A nanobody against a DUF4258 domain-containing protein from Paracoccus

Target sequence: MKIVFDQDRPIVDAAEIAALLELDVSGFQDLMHSGKIRSIVERGEGEDEGKVRLTFQSPQWRVRLTCAPDGEVLTVTRAACSFP

Starting nanobody, numbered sequentially along the chain: QVQLQESGGGLVMTGGSLRLSCAVSGRTVSDLNVAWFRQAPGKEREFVSGMRRSSDRTYSADSVKDRFTISRDKTKNTVYLQMNSLKPEDTAVYYCAADDSGFYSSGFYDILFDYWGQGTQVTVSS

Computed backbone of the complex, before any changes:
């Protein structure tokens, strides 16, 4: 999996993110549009300088991708949502 | 494993003050990003105030700026939220949250925090 950056904005493949969230693409796009999936971009510091982390949260799952500066995905983690 | 436990909530009159505490175990508090969030009945959880790890800089939502102050005490391994000039609109369950990552965003977003307390109720009566 590889992330493309457009003017420092990460571009992700909707089908790959949808699969990680156990959604089809249309379901993913609908939940993104309605605000039921949230996404945050973070930048690394210190030993993680230059790396980017993407977090996507649906009602069921939180998925995090850590990317190298060139867009190579280094890790993918998924956890069940456990908010109170 | 980091554990968080809030205390200090209660009933207070409009204009009053309250200090919330969040006892941290399992990790040194200064090594964590820490934040307070709140959720009123029927509303989305919202950011209140936060501090990044290894930094004394504080951040607060506009609605509580100049009234609420986050701090931490390394000796007691505790995070505080000092709440002054309380209003009925501040009525909510207040949650302490923490995260130990070296990744940062432009704001404090609840989905980025891995560790959460059970919450403490604050009720501000008119």
């Amino acid at each position: 999996m590889k992330i493309v950056f457009d003017q420092d904005r990460p571009i992700v493949d909707a089908a790959e993110i949808a699969a990680l969230l156990e959604l089809d693409v249309s379901g993913f796009q609908d939940l993104m549009h309605s605000g039921k999936i949230r996404s945050i971009v973070e930048r690394g510091e210190g030993e993680d300088e230059g790396k980017v982390r993407l977090t996507f949260q649906s009602p069921q799952w939180r998925v995090r991708l850590t990317c190298a500066p060139d867009g190579e995905v280094l890790t993918v983690t998924r956890a069940a949502c456990s908010f109170p | 494993q980091v554990q968080l436990q809030e205390s200090g909530g209660g009933l207070v009159m409009t204009g009053g003050s309250l200090r919330l505490s969040c006892a941290v175990s399992g990790r040194t508090v200064s090594d964590l990003n820490v934040a307070w969030f709140r959720q009123a009945p029927g509303k989305e959880r919202e950011f209140v105030s936060g501090m990044r790890r290894s930094s004394d800089r504080t951040y607060s939502a506009d609605s509580v700026k100049d009234r609420f102050t986050i701090s931490r005490d390394k000796t007691k391994n505790t995070v505080y939220l000092q709440m002054n000039s309380l209003k009925p609109e501040d009525t909510a369950v207040y949650y302490c949250a923490a995260d130990d990552s070296g990744f940062y965003s432009s704001g404090f977003y609840d989905i980025l925090f891995d560790y959460w307390g059970q919450g403490t109720q604050v009720t501000v009566s008119s």

All structures here are computed models, and the binding outcomes are predictions drawn from them rather than measurements.

Round 1 makes the substitution G102R in CDR3, and binding is predicted to improve. The glycine offers only a backbone hydrogen bond to E45, in an acidic loop of the target. Arginine keeps that bond, lies against the loop's E47 and forms salt bridges with E47 and D48. This charge pairing probably accounts for the gain, even though framework residue W116 loses touch with target F83. G102R enters the baseline.

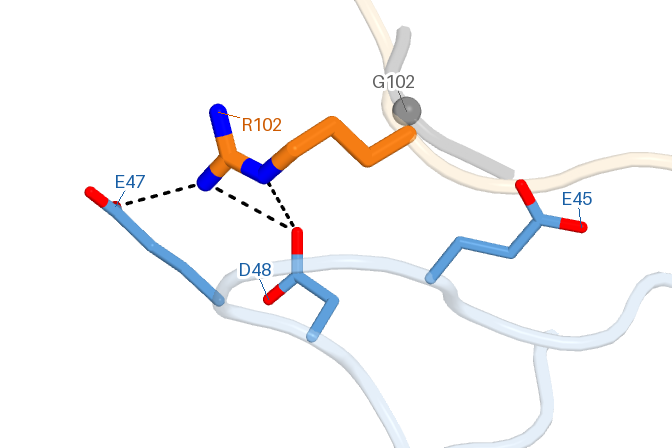
G102R beside target E45, E47 and D48, with the old side chain gray, the new one orange and target residues blue. These views use one predicted model apiece and draw its polar contacts as dashes; only those that persist from model to model count as bonds in the text.

In round 2, I111L, also in CDR3, seems inconsequential for predicted binding. Both isomers rest against target R38, I40, T55 and Q57 and make a backbone hydrogen bond to R62. This patch apparently accepts either branching pattern, and the isoleucine stays.

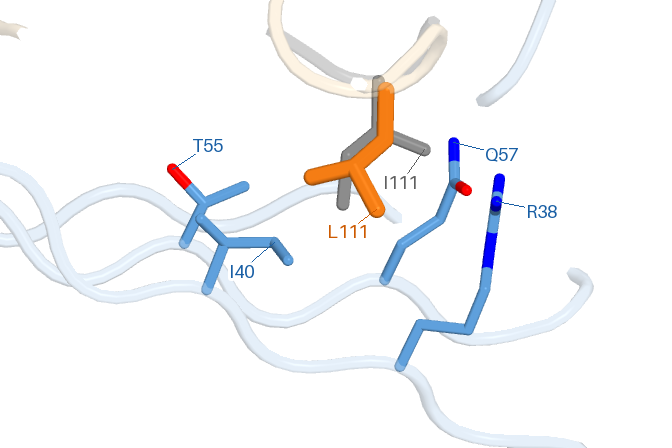
I111L with target R38, I40, T55 and Q57.

Round 3 tries S105L, and predicted binding deteriorates sharply versus the baseline. The CDR3 serine only grazes the target strand at I40, V41 and E42. With leucine the complex cannot be modeled with confidence, so there are no new contacts to interpret. A shortage of room beside the strand is one plausible cause.

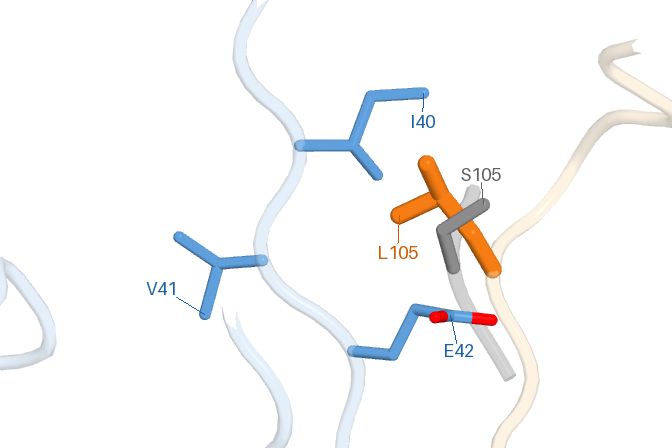
S105L with target I40, V41 and E42.

R102K, in round 4, is predicted to disfavor complex formation. Lysine preserves the positive charge and the backbone bond to target E45, but gives up the packing on E47 and the salt bridges to E47 and D48. Charge alone seems insufficient: arginine's longer reach and broad guanidinium group probably let it engage these carboxylates. R102 is retained.

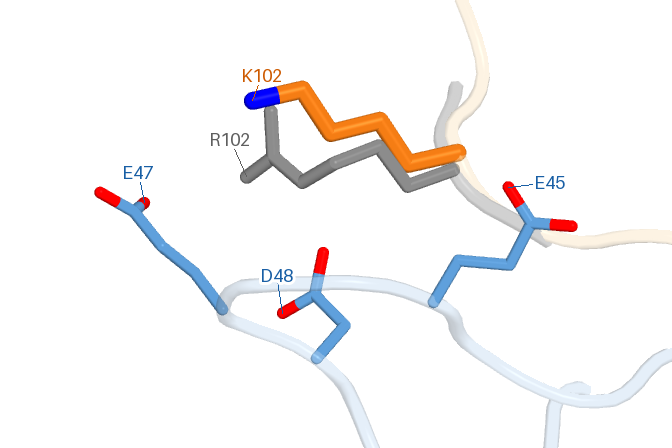
R102K with target E45, E47 and D48.

In round 5, predicted binding strength for the Y104G variant is far lower than for the baseline. This CDR3 tyrosine pairs its backbone with target R43 and lays its side chain against E45. Glycine keeps the backbone bond but has nothing to pack with, and it may also loosen the binder's loop. The tyrosine stays.

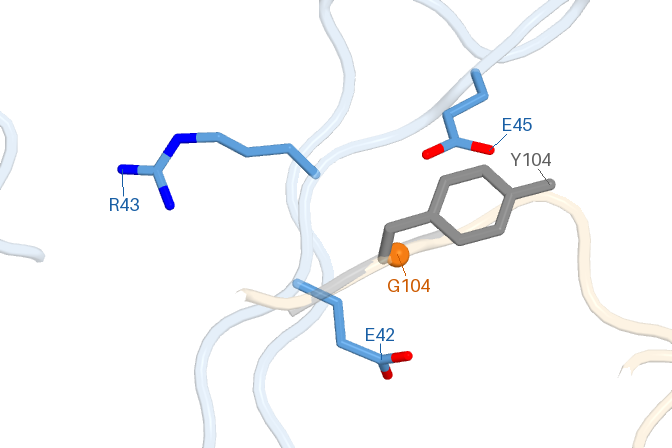
Y104G with target E42, R43 and E45.

Round 6 introduces F113Y in CDR3, after which modeled binding improves. Either ring merely brushes target R62 and R64, and the neighboring binder residue L112 loses its contact with target T55. The contacts do not explain the gain. F113Y joins G102R in the baseline.

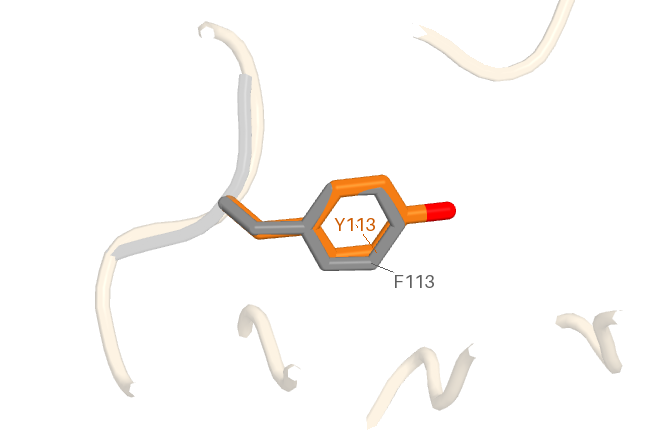
F113Y, with no target residue close enough to be drawn.

Placed in this baseline in round 7, Y104W appears unfavorable to predicted binding. Tryptophan keeps the backbone bond to target R43 and the packing on E45, and adds packing on R43 and a hydrogen bond to E45. Next door, however, binder F103 loses contact with target T66. The larger ring may gain its contacts at the expense of its neighbor's fit, and it is not kept.

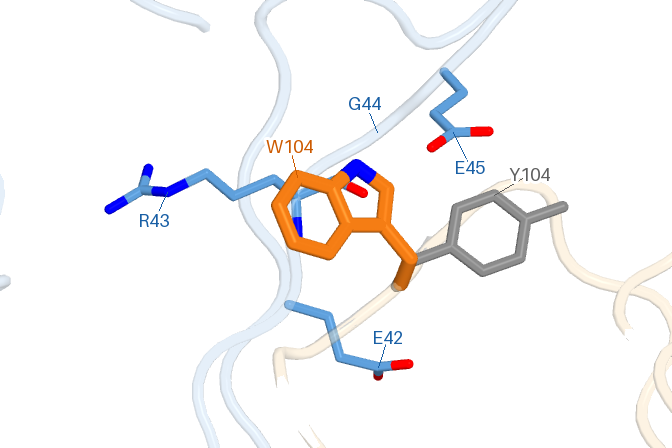
Y104W with target E42, R43, G44 and E45.

Round 8 returns to Y104G, now alongside Y113, and predicted binding falls steeply. As before, the backbone bond to target R43 survives while the packing on E45 disappears. Seeing this in both backgrounds strengthens the inference that the tyrosine side chain matters in its own right.

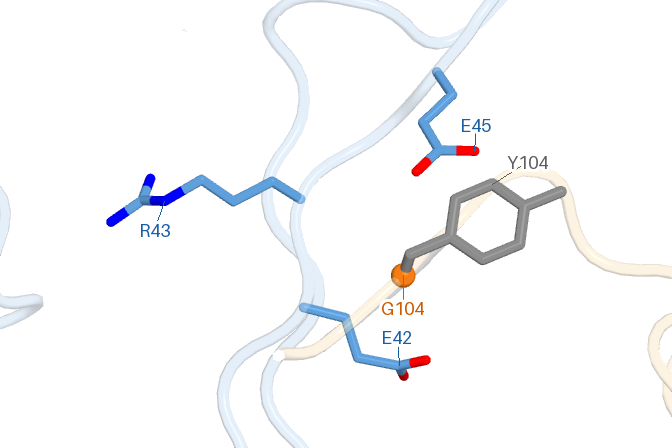
Y104G in the Y113 background, with target E42, R43 and E45.

I111L, revisited in round 9, likely leaves complex formation unaffected in the model. Leucine again covers target R38, I40, T55 and Q57 and keeps the backbone bond to R62. It lacks a backbone bond to R64 that isoleucine makes in this baseline, at no evident cost. I111 remains.

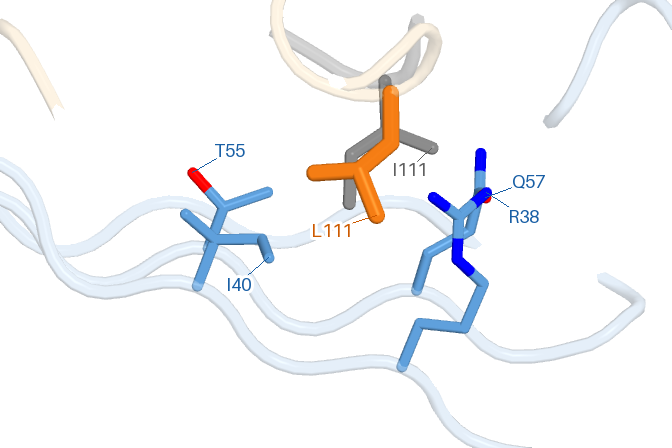
I111L in the Y113 background, with target R38, I40, T55 and Q57.

In round 10, the S101D variant is expected to bind far more weakly than the baseline. The CDR3 serine hydrogen-bonds to target R53, whereas aspartate forms salt bridges with both R53 and R64. That looks attractive locally, but the pose shifts. Binder R102 loses its backbone bond to target E45 and its packing on D48, while binder Y104 trades its backbone bond to R43 for bonds to E45 and D48. The binder's own R53 also picks up a salt bridge to target E47. The new ion pairs apparently cannot make up for the disturbed backbone pairing, so S101 stays.

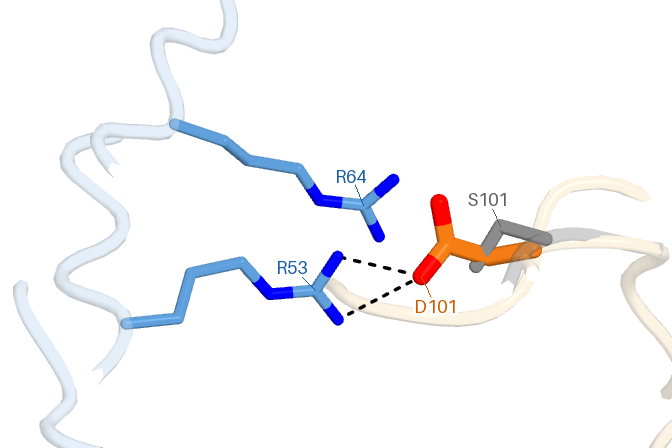
S101D with target R53 and R64, the old binder laid onto the new pose.

After S105G in round 11, predicted binding remains comparable. Serine lightly touches target I40, V41 and E42, and glycine just V41 and E42. The hydroxyl seems to contribute little, which fits the idea that small size is what counts here. The baseline is unchanged.

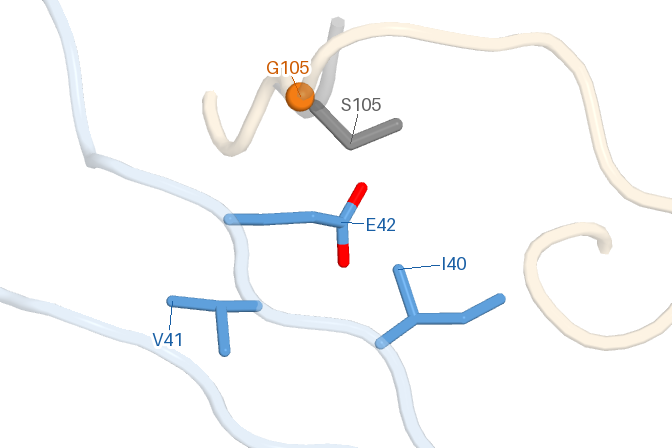
S105G with target I40, V41 and E42.

Round 12 tests Y109T in CDR3, and the prediction is unfavorable. Like tyrosine, threonine contacts target I40, and it adds a hydrogen bond to R38. Nearby, binder S105 settles against target I40 and E42 and binder I111 against S39, while R102 stops packing on target D48. The aromatic ring may cover the hydrophobic I40 better than a small polar group can, although the contacts alone do not settle this. Y109 is kept.

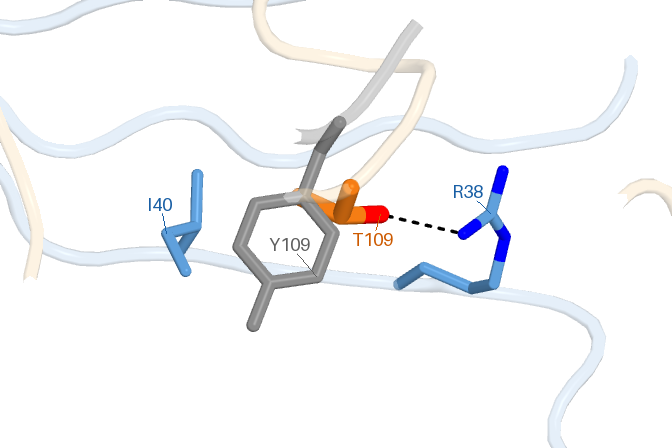
Y109T with target R38 and I40.

Round 13 makes L112S in CDR3, and predicted binding improves over the baseline. Leucine lies against target I40 and E42. Serine gives up that packing, hydrogen-bonds to E42 and preserves the backbone bond to R64. The backbone bond to target R62 passes from binder I111 to Y113, I111 gains contact with target S39, and R102 loses its packing on D48. A hydroxyl is probably a better neighbor for the E42 carboxylate than a hydrocarbon, though the local adjustment may contribute too. L112S is carried forward.

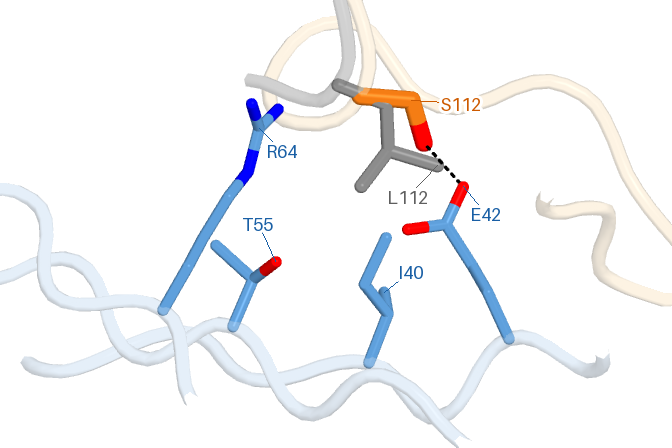
L112S with target I40, E42, T55 and R64.

S105R, in round 14, is predicted to disfavor complex formation strongly. Where serine skims target V41 and E42, arginine packs against E42 and forms a salt bridge with it. Meanwhile R52, in the binder's CDR2, loses its salt bridge to target E45. Taken with the leucine and glycine results, this suggests that position 105 tolerates little bulk, even when the charge is complementary. The serine stays.

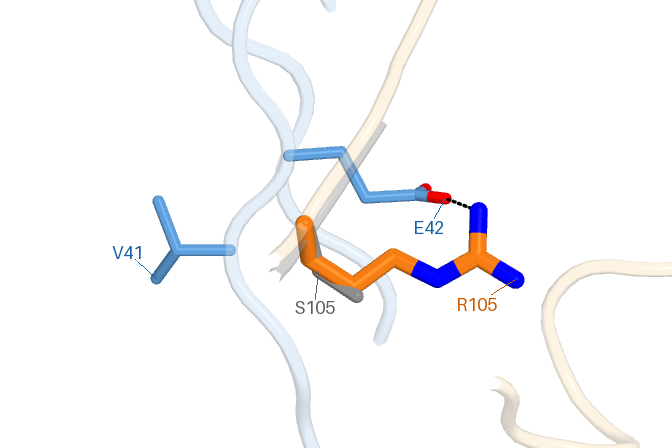
S105R with target V41 and E42.

In round 15, computed binding for F103A is much weaker than for the baseline. This CDR3 phenylalanine nestles among target E42, R43, G44, D48, K51, V52, R53 and T66, where the acidic loop meets the strands. With alanine, no reliable pose emerges. The ring is probably a central anchor that a methyl group cannot replace, and it is retained.

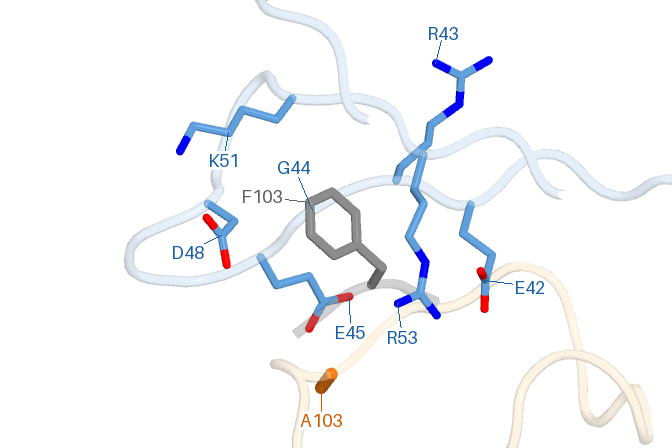
F103A laid onto the earlier design's pose, with target E42, R43, G44, E45, D48, K51 and R53.

With Y104I in round 16, modeled binding deteriorates. Isoleucine maintains both the backbone bond to target R43 and the packing on E45. Binder R102 regains contact with target D48, but binder R52 loses its salt bridge to E45. Since glycine and tryptophan also fall short, tyrosine's particular size and flat shape seem to suit this spot, and it stays.

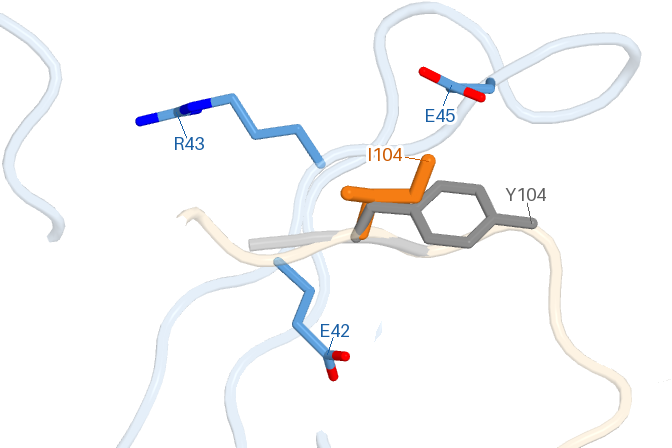
Y104I with target E42, R43 and E45.

In round 17, I111E appears unfavorable to predicted binding. Glutamate forms a salt bridge with target R38, still touches I40 and Q57, and keeps the backbone bond to R64. It loses isoleucine's contacts with S39 and T55, and farther off, binder R102 loses its salt bridge to target E47. Given that leucine is tolerated, this site seems to prefer nonpolar bulk to another charge. I111 is kept.

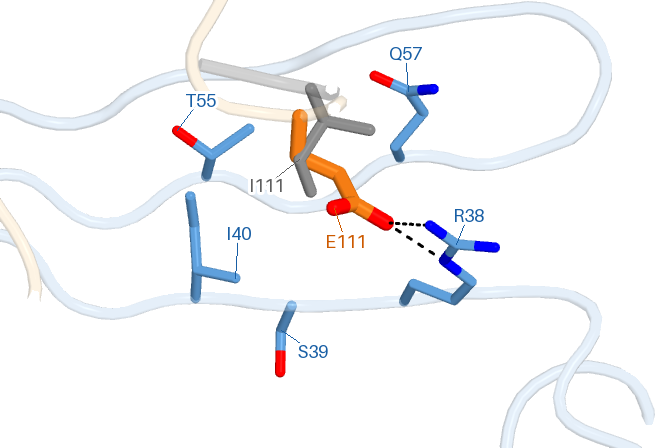
I111E with target R38, S39, I40, T55 and Q57.

The best design overall is G102R/L112S/F113Y, which has a confidently modeled interface and is predicted to bind far better than the starting nanobody.

Its sequence is: QVQLQESGGGLVMTGGSLRLSCAVSGRTVSDLNVAWFRQAPGKEREFVSGMRRSSDRTYSADSVKDRFTISRDKTKNTVYLQMNSLKPEDTAVYYCAADDSRFYSSGFYDISYDYWGQGTQVTVSS

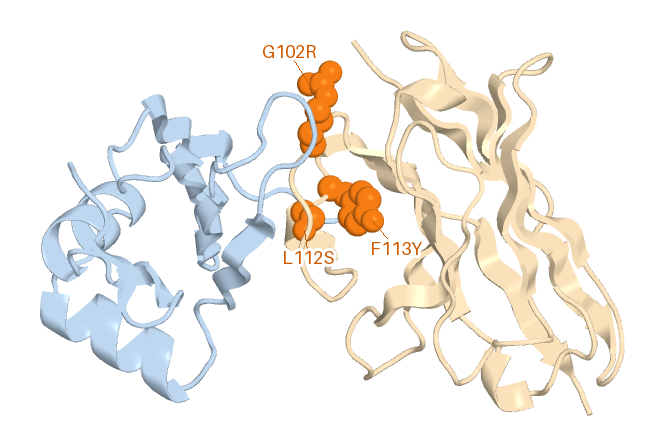
The whole final complex, with the target pale blue, the binder pale orange and the side chains that differ from the start as orange spheres.

Against this target, the predictions favor a CDR3 that grips the acidic loop and lies across the adjoining strands. At the loop, the binder does best with phenylalanine at 103 as its anchor, tyrosine at 104 against target E45, and arginine rather than lysine or glycine at 102 to reach target E47. The backbones of 102 and 104 pair with target E45 and R43, and serine at 101 meets target R53 with that pairing intact. Position 105 should stay small, as serine or glycine.

Across the strands, the predictions favor tyrosine at 109 over target I40, isoleucine or leucine at 111, and a small polar serine at 112 facing target E42. Tyrosine is preferred at 113, for reasons that remain unclear. The model also shows salt bridges from binder D110 to target R38, D114 to R62 and R64, and R52 to E45, with framework residues R45, Y95 and W116 resting on target F83 and P84, although none of these positions was varied.

The changes to avoid are stripping the rings from 103, 104 or 109, enlarging 104 or 105, and adding charge simply because an opposite charge lies nearby. S101D, S105R and I111E each create a salt bridge, yet each loses contacts elsewhere and is predicted to weaken binding.